# Mutating a minibinder against a NifB/NifX family protein

The target was a NifB/NifX family molybdenum-iron cluster-binding protein from Thiomicrorhabdus, possibly a single domain of it.

Target sequence: MKLAISSPNGRTISGHAGKCPGYLLYELDHCEVKSKTHCRLNSDQLLCNLQGSLSQHPEHPLSGIKLLITHEMGNALHDKLNHDGIRVLMTDLADPDEAVSKVIKILQT

Starting binder: SLEKKLDIFINFLESILRGPEGEEAYREFYRKFLRRFFDSDEESRRALLGEYKPPEEVEEFLRALSQ

Computed backbone of the complex, before any changes:
Amino acid sequence: MKLAISSPNGRTISGHAGKCPGYLLYELDHCEVKSKTHCRLNSDQLLCNLQGSLSQHPEHPLSGIKLLITHEMGNALHDKLNHDGIRVLMTDLADPDEAVSKVIKILQT
Amino acid sequence: SLEKKLDIFINFLESILRGPEGEEAYREFYRKFLRRFFDSDEESRRALLGEYKPPEEVEEFLRALSQ
């Protein structure tokens, strides 16, 4: 399972997902973190600038995520992601690894 | 599947927050509640639930989050 966390600096959870230029990508395999990478989005790749749903852009760096964790998100983007089968968690946690640890705890039940 | 467990958890939270009016108002409550529920400890989560009794699968999620 792939998930993304809004993180412009690559170290903390922050920003508004629609305009966020950087994400941490986590790949989970059997409830373990297989990889963690920081990706940057070009202006036309910002989620607020995409036409249609994310699944309609297989070349997008966030293509294939099932979960997006962010500090803030607008209603229109939230709806688009949900209709595309992407769940959203909003958090005040600063540590992305802590947020992923909580997700893993849910997945392990 | 792992995706199914996330769906069960998030759908449960949405079912608690189902409002009678305005899709926008419901979404604002959903976002605020989920943020506090996910970030909270077990005692705070139980207080947010009040007297609502979650399904068995969700009870397991709540216990796992408290470890």
């Amino acid at each position: 399972m792939k998930l993304a966390i809004s993180s412009p600096n690559g170290r903390t959870i922050s920003g508004h997902a629609g305009k966020c230029p950087g994400y941490l990508l986590y790949e989970l395999d059997h409830c373990e973190v297989k990889s963690k990478t920081h990706c940057r989005l070009n202006s036309d790749q910002l989620l607020c600038n995409l036409q249609g749903s994310l699944s309609q852009h297989p070349e997008h760096p966030l293509s294939g995520i099932k979960l997006l964790i962010t500090h803030e998100m607008g209603n229109a983007l939230h709806d688009k992601l949900n209709h595309d089968g992407i769940r959203v968690l909003m958090t005040d946690l600063a540590d992305p690894d802590e947020a992923v640890s909580k997700v893993i705890k849910i997945l392990q039940t | 599947s792992l995706e199914k467990k996330l769906d069960i958890f998030i759908n449960f939270l949405e079912s608690i927050l189902r409002g009678p009016e305005g899709e926008e108002a419901y979404r604002e409550f959903y976002r605020k509640f989920l943020r506090r529920f996910f970030d909270s400890d077990e005692e705070s989560r139980r207080a947010l639930l009040g007297e609502y009794k979650p399904p068995e699968e969700v009870e397991e999620f709540l216990r796992a989050l408290s470890q």

All structures and outcomes, including whether binding rose, fell or held, were predicted computationally rather than measured.

1. The first round tried E3P, which ranked lower than the starting design. In the binder's first helix, E3 had rested against target K66; the variant could not be placed confidently. Proline removes both a negative charge beside that lysine and a backbone NH, and either loss may have mattered.

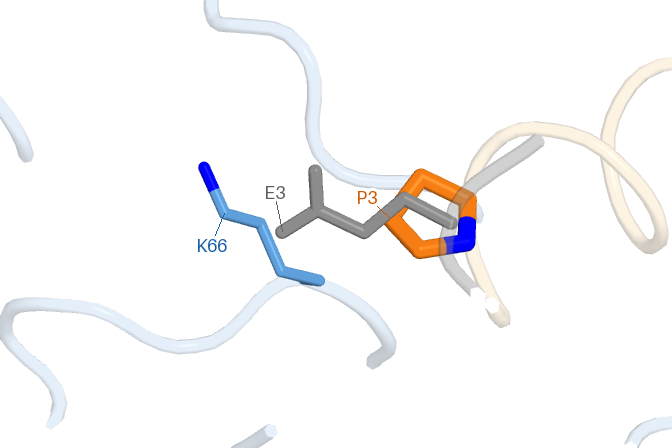
E3P beside target K66, with the old side chain gray, the new one orange and target residues blue. Each close-up shows one of several predicted models, with close polar atoms joined by dashes; the text counts only contacts that most of the models share.

2. F9Q was disfavored by the calculation. F9, also in helix 1, had lain against target I106, and no reliable binding position emerged with glutamine. A polar amide is probably a poor substitute for an aromatic ring against this hydrophobic side chain.

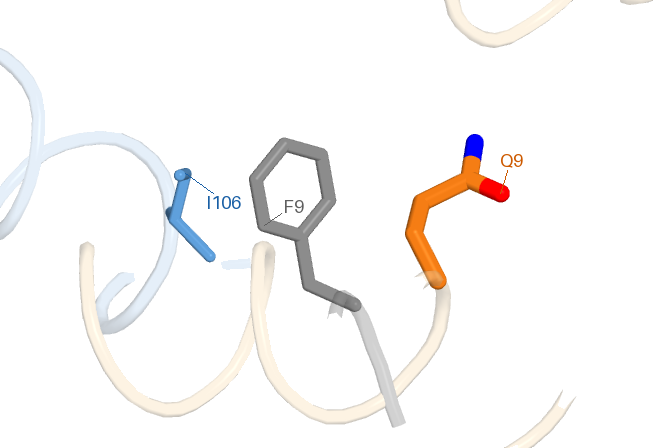
F9Q near target I106, with the variant overlaid on the earlier pose.

3. I10K came out behind in the prediction. The binder's I10 had contacted R87 and L89 on a target strand. The variant's placement was uncertain, but lysine would plausibly bring a positive charge against the arginine while offering the leucine a poorer partner.

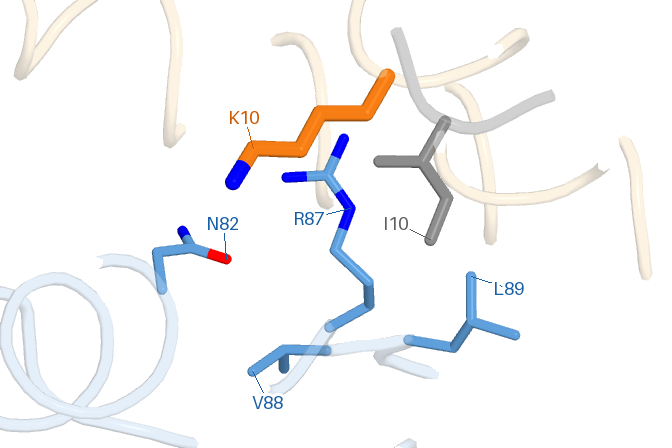
I10K near target R87 and L89, with the variant overlaid on the earlier pose.

4. I10V, N11D and Y30H together ranked higher and became the running best. The smaller V10 still touched target R87, though no longer L89, and D11 turned asparagine's hydrogen bond to R87 into a salt bridge. Position 30, in helix 2, had no consistent target contact before or after. Charge pairing is a plausible benefit, but no mutation was tested alone.

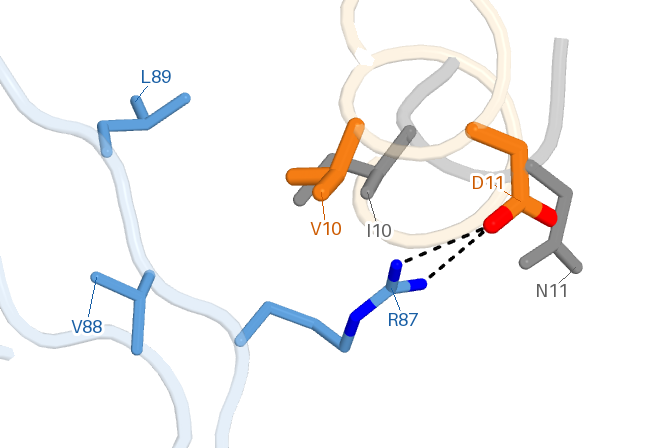
I10V and N11D beside target R87, V88 and L89.

5. P20A ranked about level with the running best and was not kept. Neither proline nor alanine at this binder loop position made lasting contact with the target. Contacts elsewhere came and went with no clear net effect.

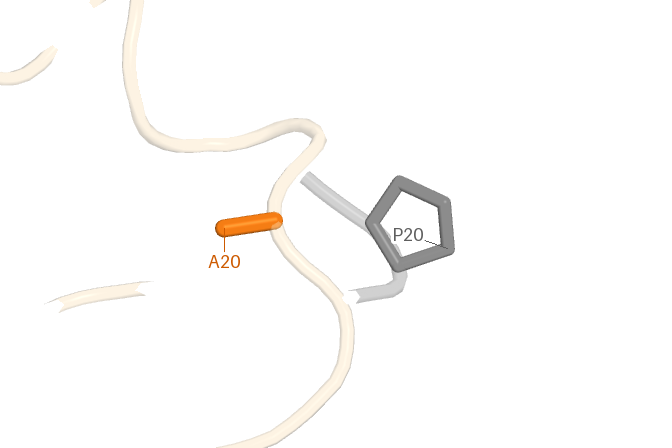
P20A, with the old binder overlaid on the new pose and no target residue close enough to draw.

6. K53V came out far ahead in the prediction and was carried forward. Neither residue at this loop position engaged the target steadily. Elsewhere, binder E3 and L6 gained contact with target M1 and L107, respectively, while binder F61 left target I106 and T109. Valine may have changed how the binder's helices settled, but the contacts do not explain so large a gain.

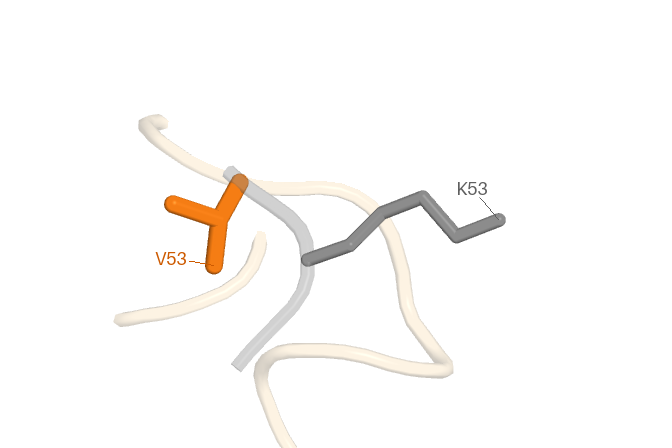
K53V, with the old binder overlaid on the new pose and no target residue within drawing range.

7. Y26F left the ranking essentially unchanged and was set aside. In helix 2, Y26 had only grazed target H78, and phenylalanine made no steady contact. The tyrosine hydroxyl therefore seemed to contribute little.

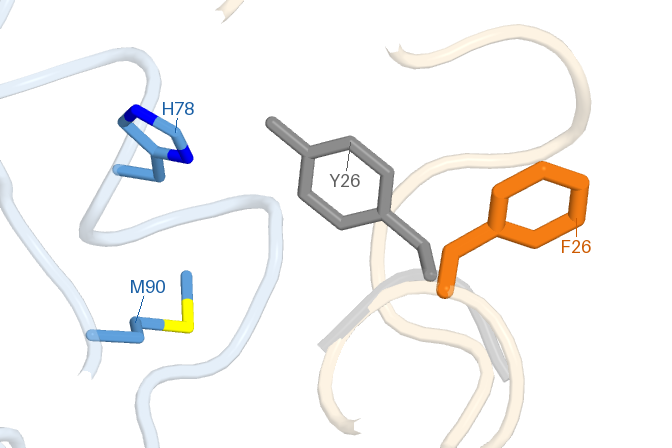
Y26F near target H78 and M90.

8. L2K, L6M and F37H were strongly disfavored as a group. Binder L2 had touched target C31 and L107, L6 had nestled against L67, R87 and L107, and F37 had met I106. No dependable complex was predicted afterward. Charged or polar groups on this largely hydrophobic surface probably hurt, though the blame cannot be divided.

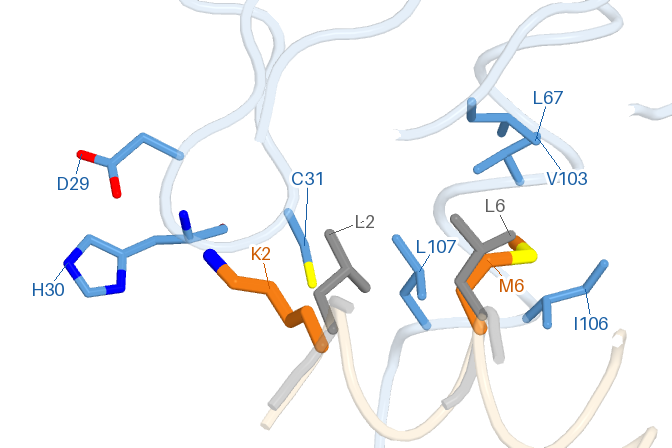
L2K and L6M near target C31, L67, I106 and L107.

9. F38Q came out roughly even and was not adopted. In helix 2, F38 had reached target L93, K102, V103 and I106, whereas glutamine kept only K102 and I106. New contacts elsewhere, including a hydrogen bond from binder R27 to target N75, may have compensated. The ring appeared dispensable here.

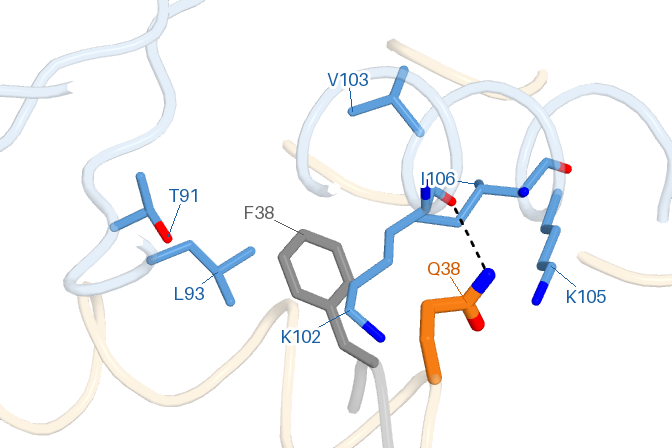
F38Q among target L93, K102, V103 and I106.

10. The combination E23R, E24D and F38L ranked lower. Binder E23 had leaned on target N75, which arginine only brushed. D24 no longer showed E24's close approach to the like-charged target E72, while L38 kept K102 and I106 but gave up L93 and V103. Lost packing may have outweighed any relief from repulsion, though this round could not separate the effects.

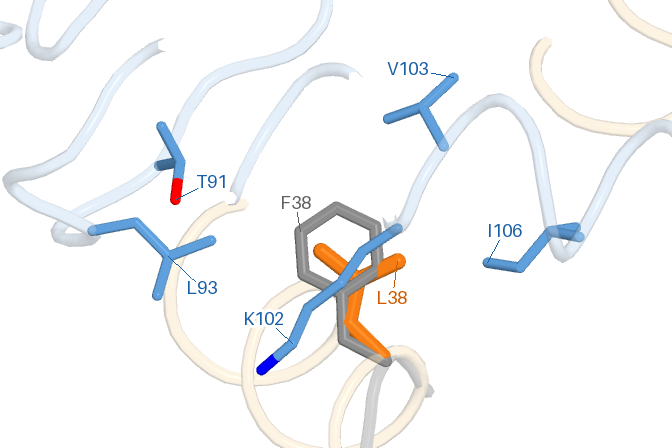
F38L, one of this round's mutations, near target L93, K102, V103 and I106.

11. D7W, H30W and F37M fell far behind in the prediction. Binder D7 had formed a salt bridge with target R87, and F37 had touched I106. H30 had by now settled against target M90, hydrogen-bonding to its backbone. The variant had no trustworthy placement; tryptophans could have disrupted both polar interactions and crowded the interface, but no single cause was isolated.

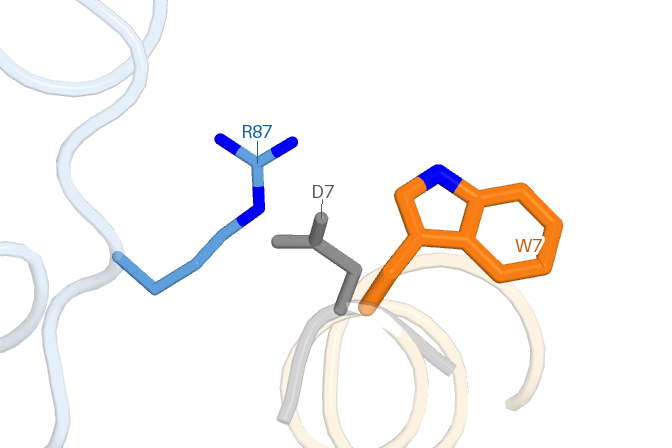
D7W beside target R87.

12. R35A was neither favored nor disfavored, so arginine stayed. From helix 2, R35 had formed a salt bridge with target D92 and touched L93, and alanine did neither. Binder R31 picked up a salt bridge to D92, suggesting that a neighbor could cover the loss.

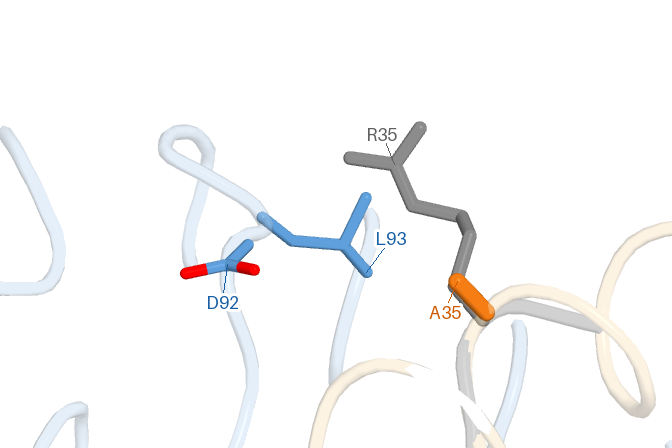
R35A near target D92 and L93.

13. K5Q made no appreciable difference to the ranking and was dropped. Both lysine and glutamine lay against target L107 from helix 1. That contact probably relied on the side chain's carbon stem more than its charge.

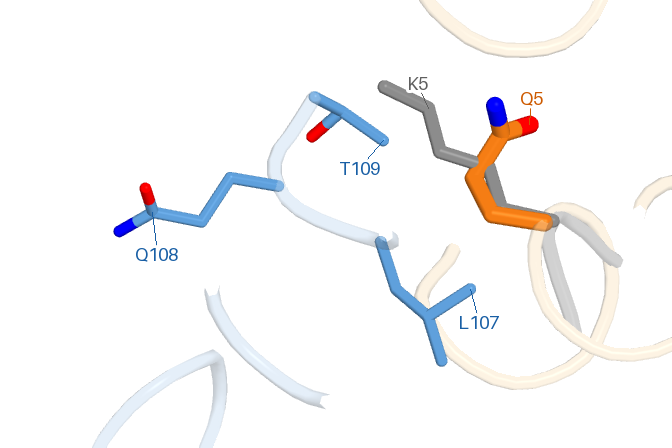
K5Q near target L107, Q108 and T109.

14. F38L alone was disfavored by the calculation. Leucine again retained target K102 and I106 while losing L93 and V103, so it could account for round 10's decline. Glutamine had kept the same partners without penalty, however, so lost contacts are not a sufficient explanation. Leucine's branching close to the backbone may have fitted poorly.

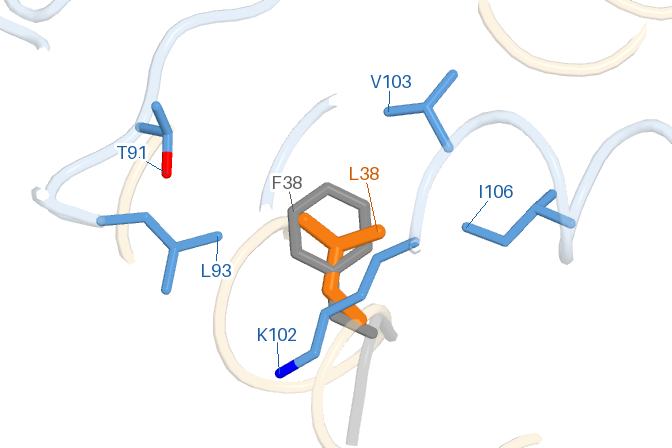
F38L among target T91, L93, K102, V103 and I106.

15. With E14N the prediction held about steady, and the running best stood. In helix 1, E14 had hydrogen-bonded to target H78 and N82 and formed a salt bridge with R87; the shorter, neutral asparagine merely skimmed R87. This network seemed expendable, perhaps because binder D7 and D11 were also available to pair with the arginine.

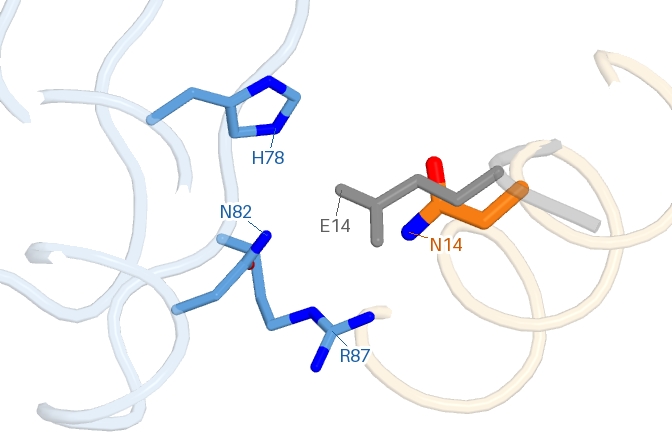
E14N near target H78, N82 and R87.

16. L2M, K5L and F38K together ranked far lower. Binder L2 and K5 had both touched target L107, and F38 had sat among L93, K102, V103 and I106. The new arrangement could not be predicted with confidence. A lysine beside target K102 and its hydrophobic neighbors is a reasonable suspect, but the helix 1 mutations may also have contributed.

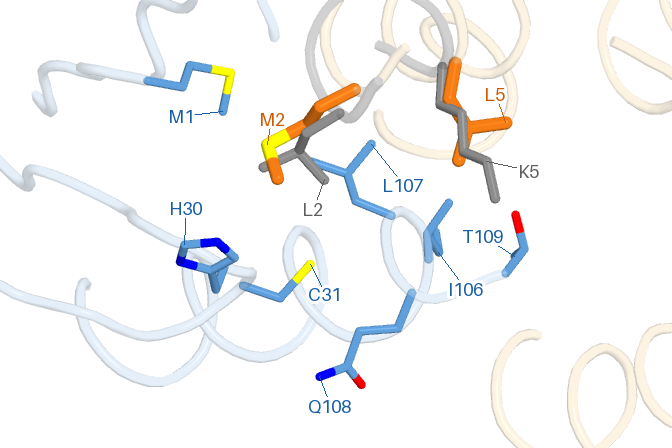
L2M and K5L near target M1, C31, L107 and T109.

17. E24K, R27K and R31Q, all in helix 2, came out behind. K24 lost the like-charge approach to target E72 but found no steady partner. K27 still touched target E72 and M90, yet lacked arginine's salt bridge to E72 and hydrogen bond to the M73 backbone. Q31 preserved the hydrogen bond to the target's H71 backbone and most of the packing. Position 27 is thus the likeliest cause, though it was not tested alone.

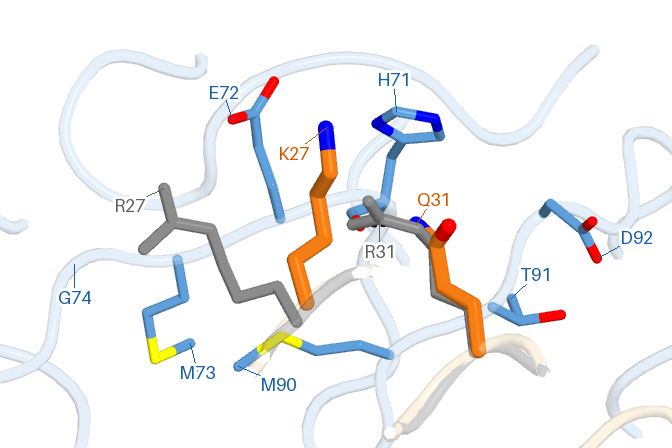
R27K and R31Q near target H71, E72, M73, M90 and D92.

18. The calculation strongly disfavored E14D, E23R and R45K. D14 kept the salt bridge to target R87 but lost the hydrogen bonds to H78 and N82. R23 traded target N75 for M90 and a salt bridge with E72, while K45, in helix 3, lost a faint contact with T109. The binder shifted, and its L6 came away from target R87 and L107. That displacement may have cost more than the new salt bridge offered.

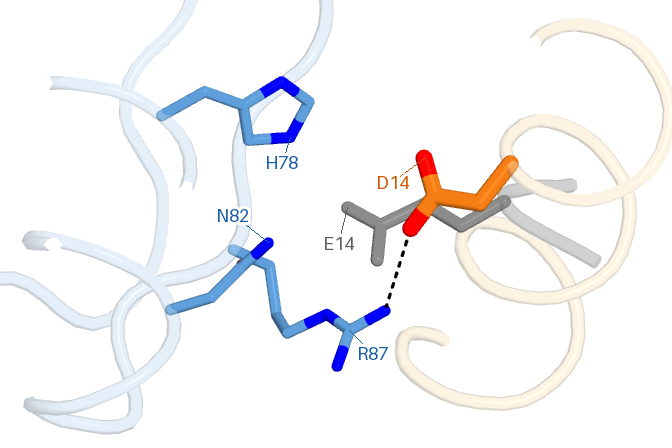
E14D near target H78, N82 and R87.

19. F38M came out ahead in the prediction and became the running best. Methionine kept target L93 and K102 while releasing V103 and I106, so broader contact was not the explanation. Its flexible, unbranched, nonpolar chain may suit this spot, which would fit with unbranched but polar glutamine breaking even and branched leucine falling behind.

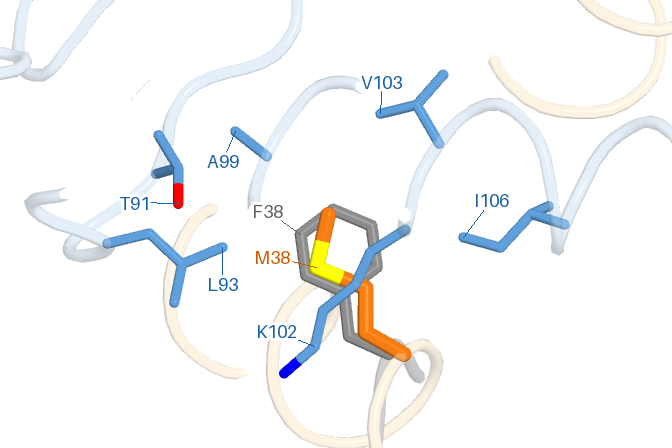
F38M among target L93, K102, V103 and I106.

The best design overall carried I10V, N11D, Y30H, K53V and F38M. It ranked far higher than the start, with a confidently predicted interface.

Final binder: SLEKKLDIFVDFLESILRGPEGEEAYREFHRKFLRRFMDSDEESRRALLGEYVPPEEVEEFLRALSQ

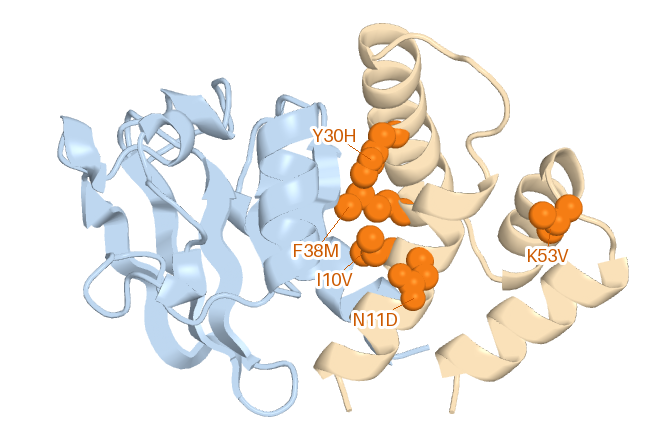
The final complex, with the target pale blue, the binder pale orange and the mutated side chains as orange spheres.

The predictions favor a binder that covers the target's hydrophobic L67, L89, I106 and L107 with nonpolar side chains at positions 2, 6, 9, 10, 34 and 37. Beside them, they favor acids at binder positions 7 and 11 facing target R87. Along helix 2, the preferred design pairs arginine 27 with target E72, sets histidine 30 and arginine 31 against M90, and offers methionine 38 to L93 and K102. Much of this rests on grouped mutations or modelled contacts alone. Valine 53 brought the largest predicted gain without steadily touching the target.

Binder positions 5, 14, 20, 26 and 35 each tolerated the single substitution tried. The predictions argue against proline at 3, glutamine at 9, lysine at 10 and leucine at 38, and more tentatively against bulky replacements at 7 and 30 or new positive charge on the hydrophobic face.